Fitting a nanobody to a charged loop and its hydrophobic neighbours

How does a binder grip a surface where charged side chains, exposed backbone and greasy groups lie close together? Each asks for different chemistry, and covering a polar group costs it its water. That is the problem posed by this site on a Nif3-like dinuclear metal center hexameric protein from Pseudomonadota.

Here is the target: MLQPARFKDYGPNGLQVEGRERIRRIVSGVTASRALIDAAIADGADAVFVHHGLFWRGQDGRVTGWMKQRLQRLLAHDINLFAYH

And here is the starting nanobody: QVQLQESGGGLVQPGGSLRLSCAASGRIFRGRAMGWFRQAPGKGREFVASISSSGGSTDYTDSVKGRFTISRDNAKNTMYLQMNNLKPEDTATYYCARTLLVFGRVHEQFVSHWGQGTQVTVSS

Here is the predicted structure of the unmutated complex.
Amino acid sequence: MLQPARFKDYGPNGLQVEGRERIRRIVSGVTASRALIDAAIADGADAVFVHHGLFWRGQDGRVTGWMKQRLQRLLAHDINLFAYH
Amino acid sequence: QVQLQESGGGLVQPGGSLRLSCAASGRIFRGRAMGWFRQAPGKGREFVASISSSGGSTDYTDSVKGRFTISRDNAKNTMYLQMNNLKPEDTATYYCARTLLVFGRVHEQFVSHWGQGTQVTVSS
Repeated sequence: MLQPARFKDYGPNGLQVEGRERIRRIVSGVTASRALIDAAIADGADAVFVHHGLFWRGQDGRVTGWMKQRLQRLLAHDINLFAYH
Repeated sequence: QVQLQESGGGLVQPGGSLRLSCAASGRIFRGRAMGWFRQAPGKGREFVASISSSGGSTDYTDSVKGRFTISRDNAKNTMYLQMNNLKPEDTATYYCARTLLVFGRVHEQFVSHWGQGTQVTVSS
């Protein structure tokens, strides 16, 4: 039985992966690729801002393969991921 | 499941006081900046006040400075807004927000969780 998520469809939800509370250094790009995430780590970024994130409509929600590797790197470094569309 | 719940709104006369509370459920409160936003009828939602996870950093929109005080009790997972010397322009729905500090400030676009809102009406 599906239950509608309260406020999930309300307004833009930019945060996809939660990291540290304070953001003082940002790296941006088009897609949350391995290369962009690695650049963010090397730059000491607190957040990555992209147009195409890790989570999107139609995705089945399983965290495997490249999704696992990218998610693991963001979480290990406490880096926020935002997607704007 | 309600993760942020506001309370303490109501009707007061100009010059009066109210204290809003935001109770967090689950473990979404600790380690996170929190804030209050408000929305008057027919207007966009605007920033009111923010507080860092420790309570050591606070920020206020200019129109409430000196009248409103944000605070938090991390043991109770609760944030507060003490509103003194209330004015008719403070009339709005007030929303609790769980968020981040971007260059030391809170912005609506980075809010991860919203409460349902509590009405504050300042009227004679």

All the structures and outcomes we will see are computed, and none is measured. Numbering is sequential along each chain, with no antibody scheme. Every mutation is in the binder, and each variant is made from the running best and compared with it.

We begin with Arg32Leu in CDR1. The arginine packs against the target's Glu18, forms a salt bridge with it and hydrogen-bonds to the Gly19 backbone. The mutation is predicted to benefit binding, and becomes the running best. Leucine rests against Glu18 and Glu21, while the binder's Ala33 gains a backbone hydrogen bond to Glu21. Snug packing seems worth more here than the salt bridge.

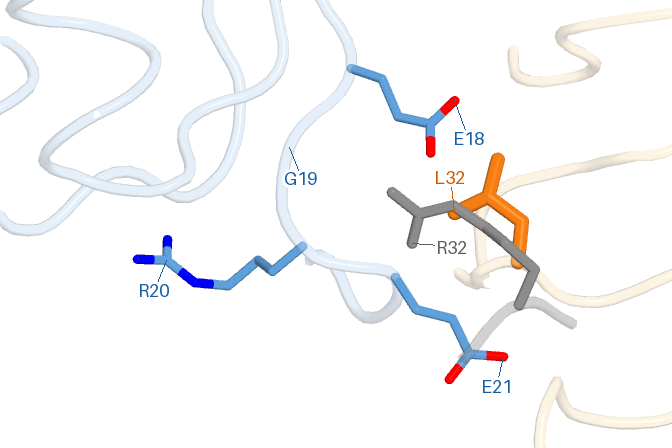
Arg32Leu beside the target's Glu18, Gly19 and Glu21, with the old side chain gray, the new one orange and target residues blue. Here and below, any dashes link polar atoms that lie close in one sampled model; the discussion ignores those that don't recur across predictions.

Next comes Leu101Ala in CDR3. This leucine pairs its backbone with the target's Glu21 and Ile23, and lies against Glu21 and Arg22. The predicted hold is far looser. No reliable pose emerges, although alanine could make the same backbone bonds, so the side chain probably helps seat them.

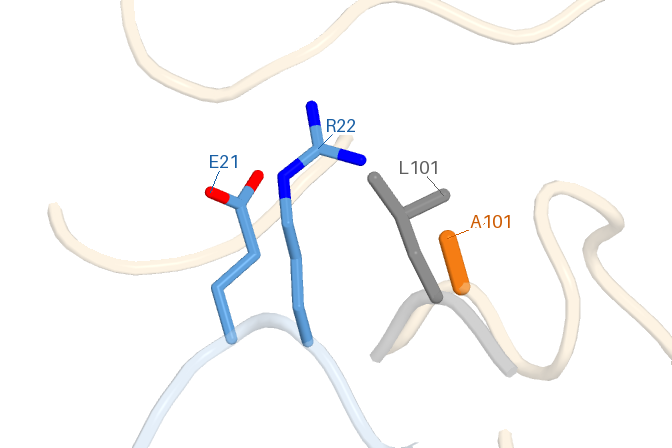
Leu101Ala laid onto the earlier pose, by the target's Glu21 and Arg22.

Now take Ser57Asp with Phe103Tyr. The serine, in CDR2, grazes the target's Arg22; the phenylalanine, in CDR3, bonds backbone to backbone with Ile23 and leans on Arg24. This variant is expected to roughly keep the affinity of the running best, and is set aside. Aspartate adds a salt bridge to Arg22, and tyrosine a hydrogen bond to the Arg24 backbone. Perhaps these merely repay the cost of shedding water.

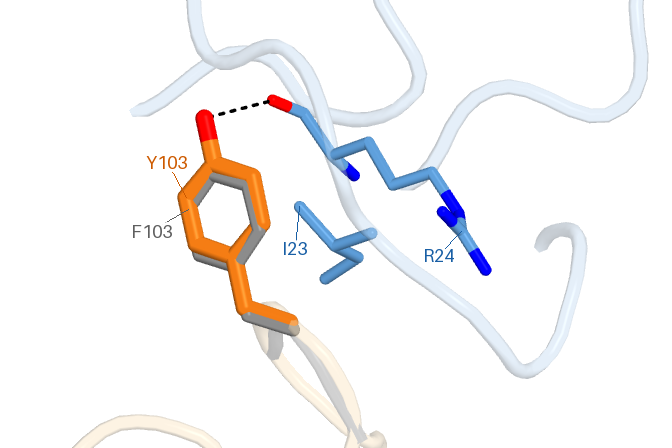
Phe103Tyr with the target's Ile23 and Arg24.

Ser52Lys changes a CDR2 residue that only brushes the target's Glu21 and Arg22. With it, the model suggests weaker binding, so serine stays. Lysine forms no salt bridge with Glu21, and the binder's Leu101 loses its packing on Arg22. A positive charge near that arginine may be unwelcome.

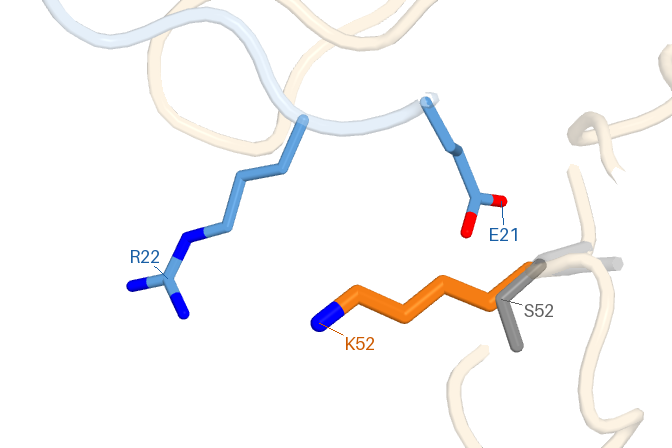
Ser52Lys near the target's Glu21 and Arg22.

Phe103Trp and Phe110Tyr come together in CDR3. Phe103 meets the target's Ile23 and Arg24, while Phe110 sits against Ile23, Ile26, Phe49 and Phe82. Carrying both, the binder is predicted to attach far less firmly. The model cannot place it with confidence; extra bulk or a buried hydroxyl could be responsible, but we cannot separate them.

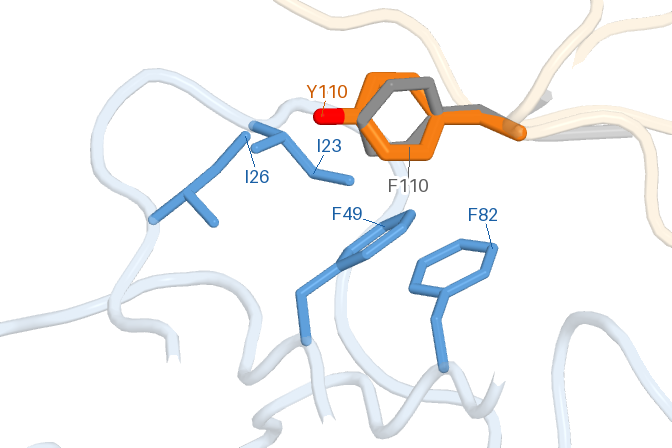
Phe110Tyr laid onto the earlier pose, among the target's Ile23, Ile26, Phe49 and Phe82.

Leu32Ala shortens the side chain lying against the target's Glu18 and Glu21. It is predicted to be highly detrimental. Alanine makes no lasting contact, and the binder's Ala33 loses its bond to Glu21. So leucine's advantage over arginine probably involves filling space as well as removing charge.

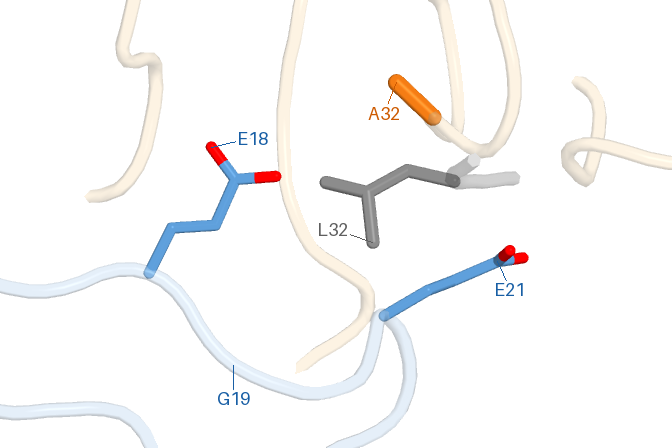
Leu32Ala by the target's Glu18, Gly19 and Glu21.

Phe110Trp enlarges the ring that touches the target's Ile23, Ile26, Phe49 and Phe82. The computed hold is tighter, and this becomes the running best. Yet of those partners tryptophan keeps only Phe82, so the contacts do not explain the gain.

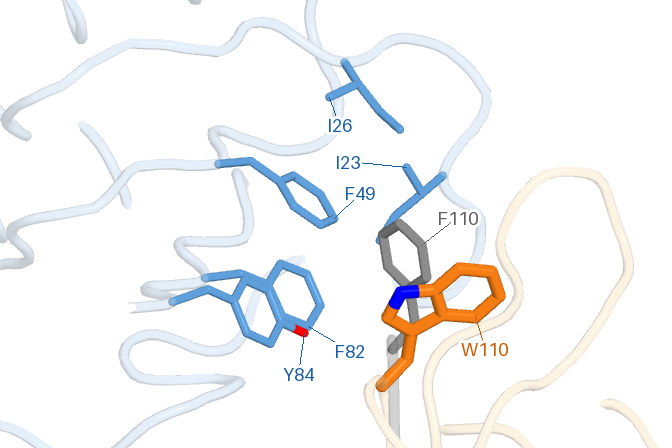
Phe110Trp with the target's Ile23, Ile26, Phe49, Phe82 and Tyr84.

Leu100Trp alters a CDR3 residue nestled against the target's Leu15, Glu21, Ile23, Asn80 and Phe82. We expect about the same affinity from this variant, and the running best stands. Tryptophan adds packing on Pro12 and a hydrogen bond to Asn80. The pose shifts, bringing the binder's Val102 and Phe103 onto the target's Phe7 but costing contacts at Glu21 and Ile23. Gains and losses may cancel.

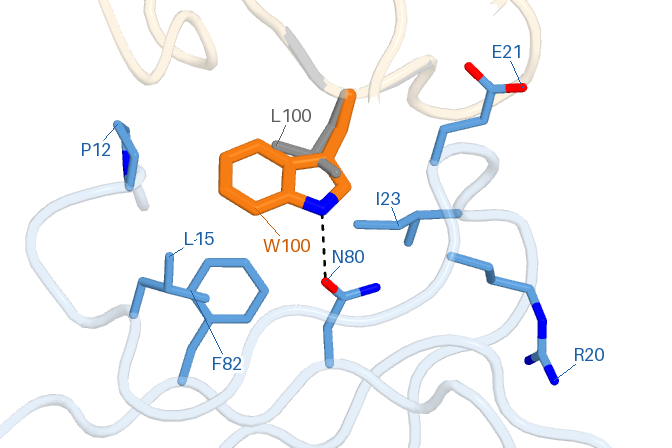
Leu100Trp, with the old binder laid onto the new pose, amid the target's Pro12, Leu15, Ile23, Asn80 and Phe82.

Back in CDR2, consider Ser53Thr with Ser57Arg. Ser53 hydrogen-bonds to the target's Glu21, and Ser57 at this stage to Arg22. In the model the pair binds much worse, and is dropped. No dependable pose results. Threonine may crowd Glu21, or the new arginine may repel Arg22.

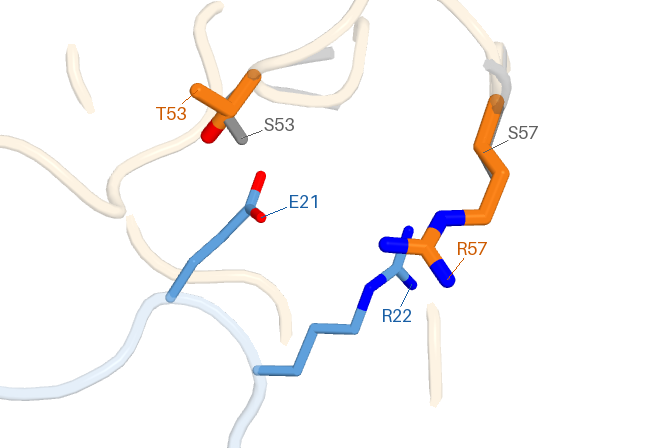
Ser53Thr and Ser57Arg laid onto the earlier pose, near the target's Glu21 and Arg22.

Ala33Val enlarges a CDR1 residue that packs on the target's Glu21 and bonds to it through the backbone. The binder is expected to attach less firmly, so alanine remains. Valine keeps both interactions, but the binder's Leu100 loses the target's Asn80, and Leu101 its packing on Glu21. The branch probably nudges CDR3 aside.

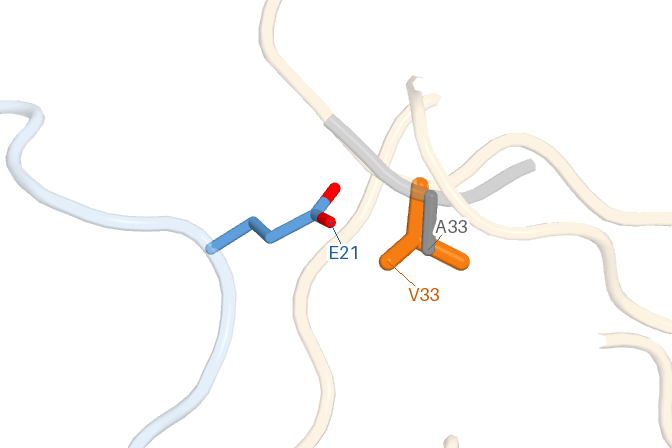
Ala33Val against the target's Glu21.

Leu32Arg with Leu101Arg replaces two leucines, the first touching the target's Glu18 and Glu21, the second lying along Glu21 to Ile23. The prediction is a large detriment to binding, with no trustworthy pose. Nearby glutamates apparently do not make arginines welcome, though neither mutation's share can be assigned.

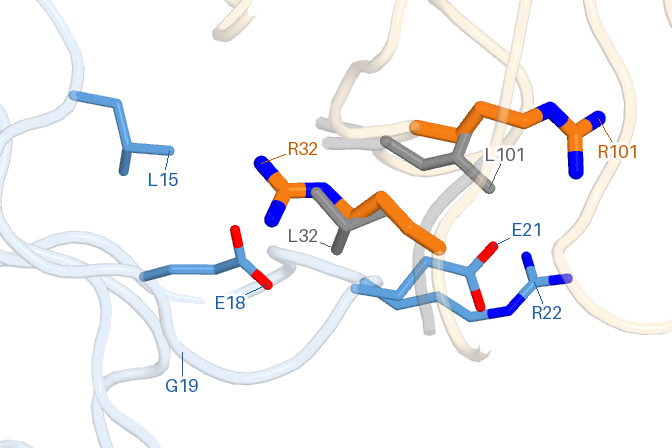
Leu32Arg and Leu101Arg laid onto the earlier pose, by the target's Glu18, Glu21 and Arg22.

Then comes Ala33His with Trp110Leu. The alanine sits on the target's Glu21 and the tryptophan on Phe82. The modelled grip is much looser, and no convincing complex forms. Crowding at 33 would fit the valine result, but losing the ring at 110 could matter as much.

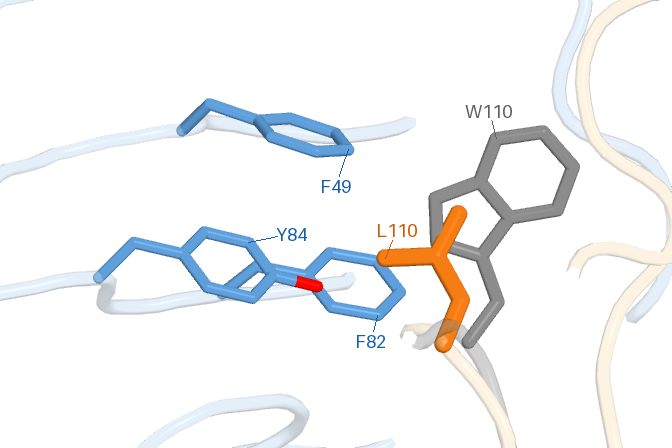
Trp110Leu laid onto the earlier pose, by the target's Phe49, Phe82 and Tyr84.

Leu101Ser puts a small polar group where leucine covers the target's Glu21 and Arg22 and pairs with the Glu21 and Ile23 backbone. This variant is predicted to lose a great deal of affinity. As with alanine, the pose becomes uncertain, again suggesting a need for nonpolar bulk.

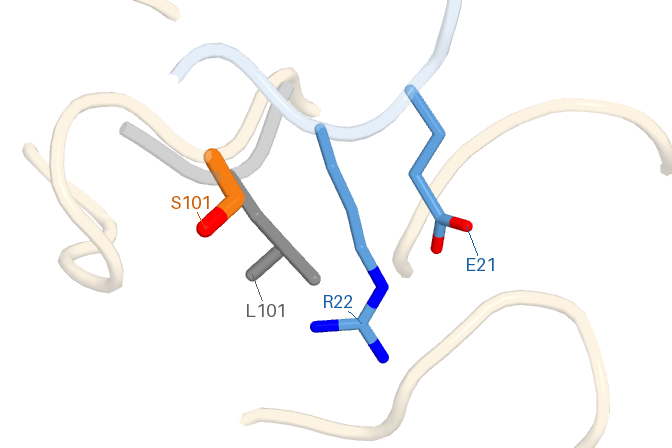
Leu101Ser laid onto the earlier pose, beside the target's Glu21 and Arg22.

Now combine Ser52Ile with Leu100Trp. The serine skims the target's Glu21 and Arg22; the leucine contacts Leu15, Glu21, Ile23, Asn80 and Phe82. The model indicates better binding, and both enter the running best. Tryptophan again reaches Pro12 and hydrogen-bonds to Asn80 in a shifted pose, and this time the binder's Val102 retains the target's Ile23. Since tryptophan alone was about neutral, isoleucine appears to tip the balance in this setting. It hardly touches the target, so its effect may be indirect.

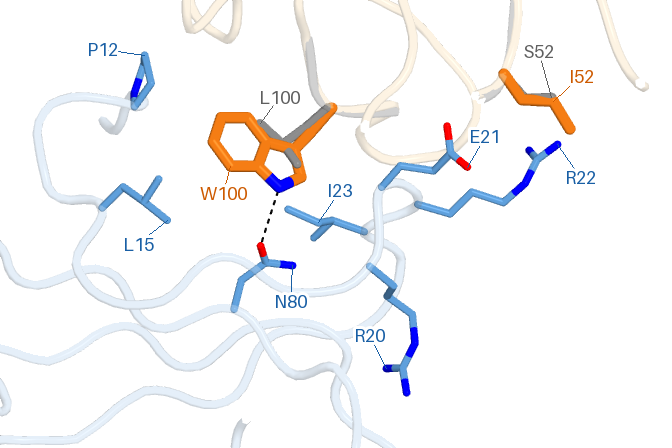
Ser52Ile and Leu100Trp, with the old binder laid onto the new pose, near the target's Pro12, Glu21, Arg22 and Asn80.

Trp100Leu with Leu101Val shrinks two neighbours, one spanning the target's Pro12, Leu15, Asn80 and Phe82, the other lying on Arg22. Carrying these, the binder should attach far less firmly, by prediction, and neither is kept. The pose moves, and contacts with the target's Phe7, Pro12, Arg22, Asn80 and Phe82 fall away. Valine preserves the backbone pairing, which seems insufficient without the surrounding packing.

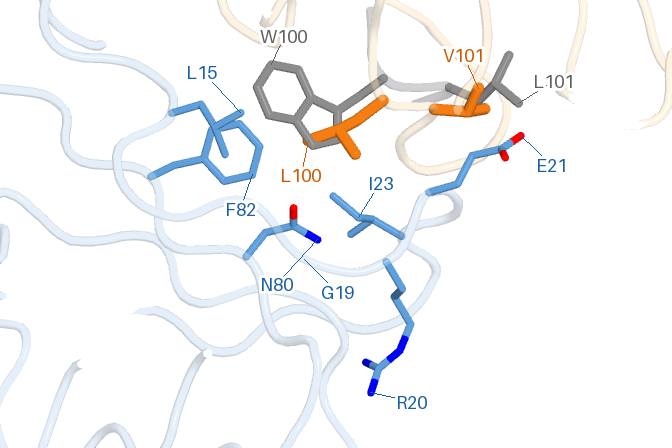
Trp100Leu and Leu101Val with the target's Leu15, Glu21, Ile23, Asn80 and Phe82.

Val111Thr swaps a methyl for a hydroxyl in a CDR3 residue that just grazes the target's Pro12. It is predicted to harm binding greatly. Threonine is equally peripheral, and the binder's Ser112 even gains contact with Pro12. The interface offers no explanation; valine may support the loop's own shape.

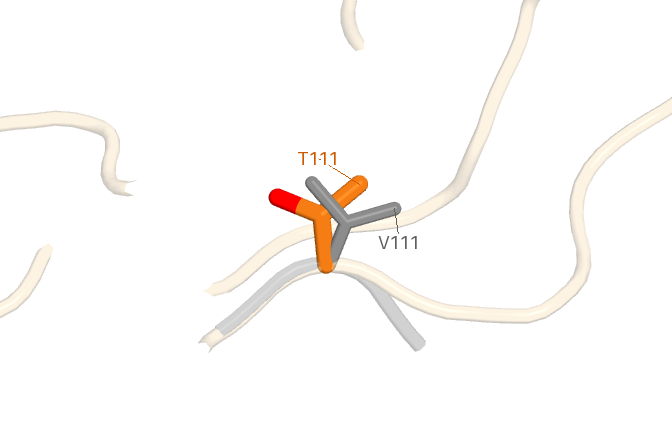
Val111Thr, with no target residue close enough to be drawn.

The best design overall therefore carries Arg32Leu, Ser52Ile, Leu100Trp and Phe110Trp. It has a confidently modelled interface and is predicted to bind far better than the start.

Its sequence is: QVQLQESGGGLVQPGGSLRLSCAASGRIFRGLAMGWFRQAPGKGREFVASIISSGGSTDYTDSVKGRFTISRDNAKNTMYLQMNNLKPEDTATYYCARTWLVFGRVHEQWVSHWGQGTQVTVSS

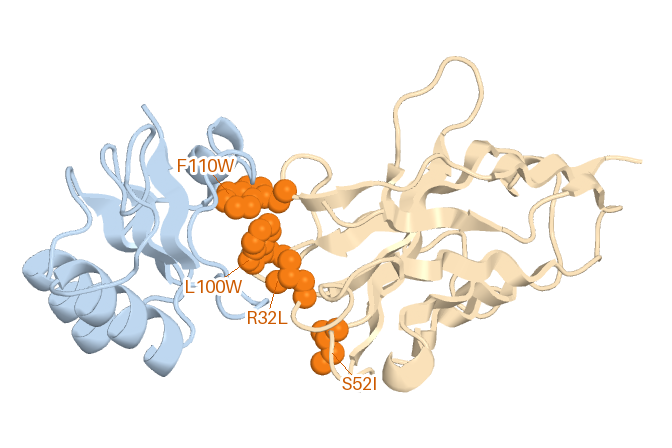
The whole final complex, with the target pale blue, the binder pale orange and side chains that differ from the start as orange spheres.

So what does this target want? The predictions favor a CDR3 whose backbone at 101 and 103 pairs with the target's Glu21 and Ile23, supported by leucine at 101 and an aromatic ring at 103. They favor tryptophan at 110, which in the final model meets the target's Phe7, Tyr10, Gly11, Phe49 and Phe82 and hydrogen-bonds to the backbone of Phe7 and Tyr10. Tryptophan at 100, reaching the target's Pro12 and Asn80, is favored in company with isoleucine at 52.

Around the target's Glu18 and Glu21, the preferred binder has leucine at 32 and a small alanine at 33, and retains the hydrogen bonds of Ser53 and the salt bridge of Arg98. The predictions argue against small residues at 32 or 101, branching at 33, lysine at 52 and threonine at 111. Even on this charged loop, they favor well-fitted nonpolar side chains over added charges.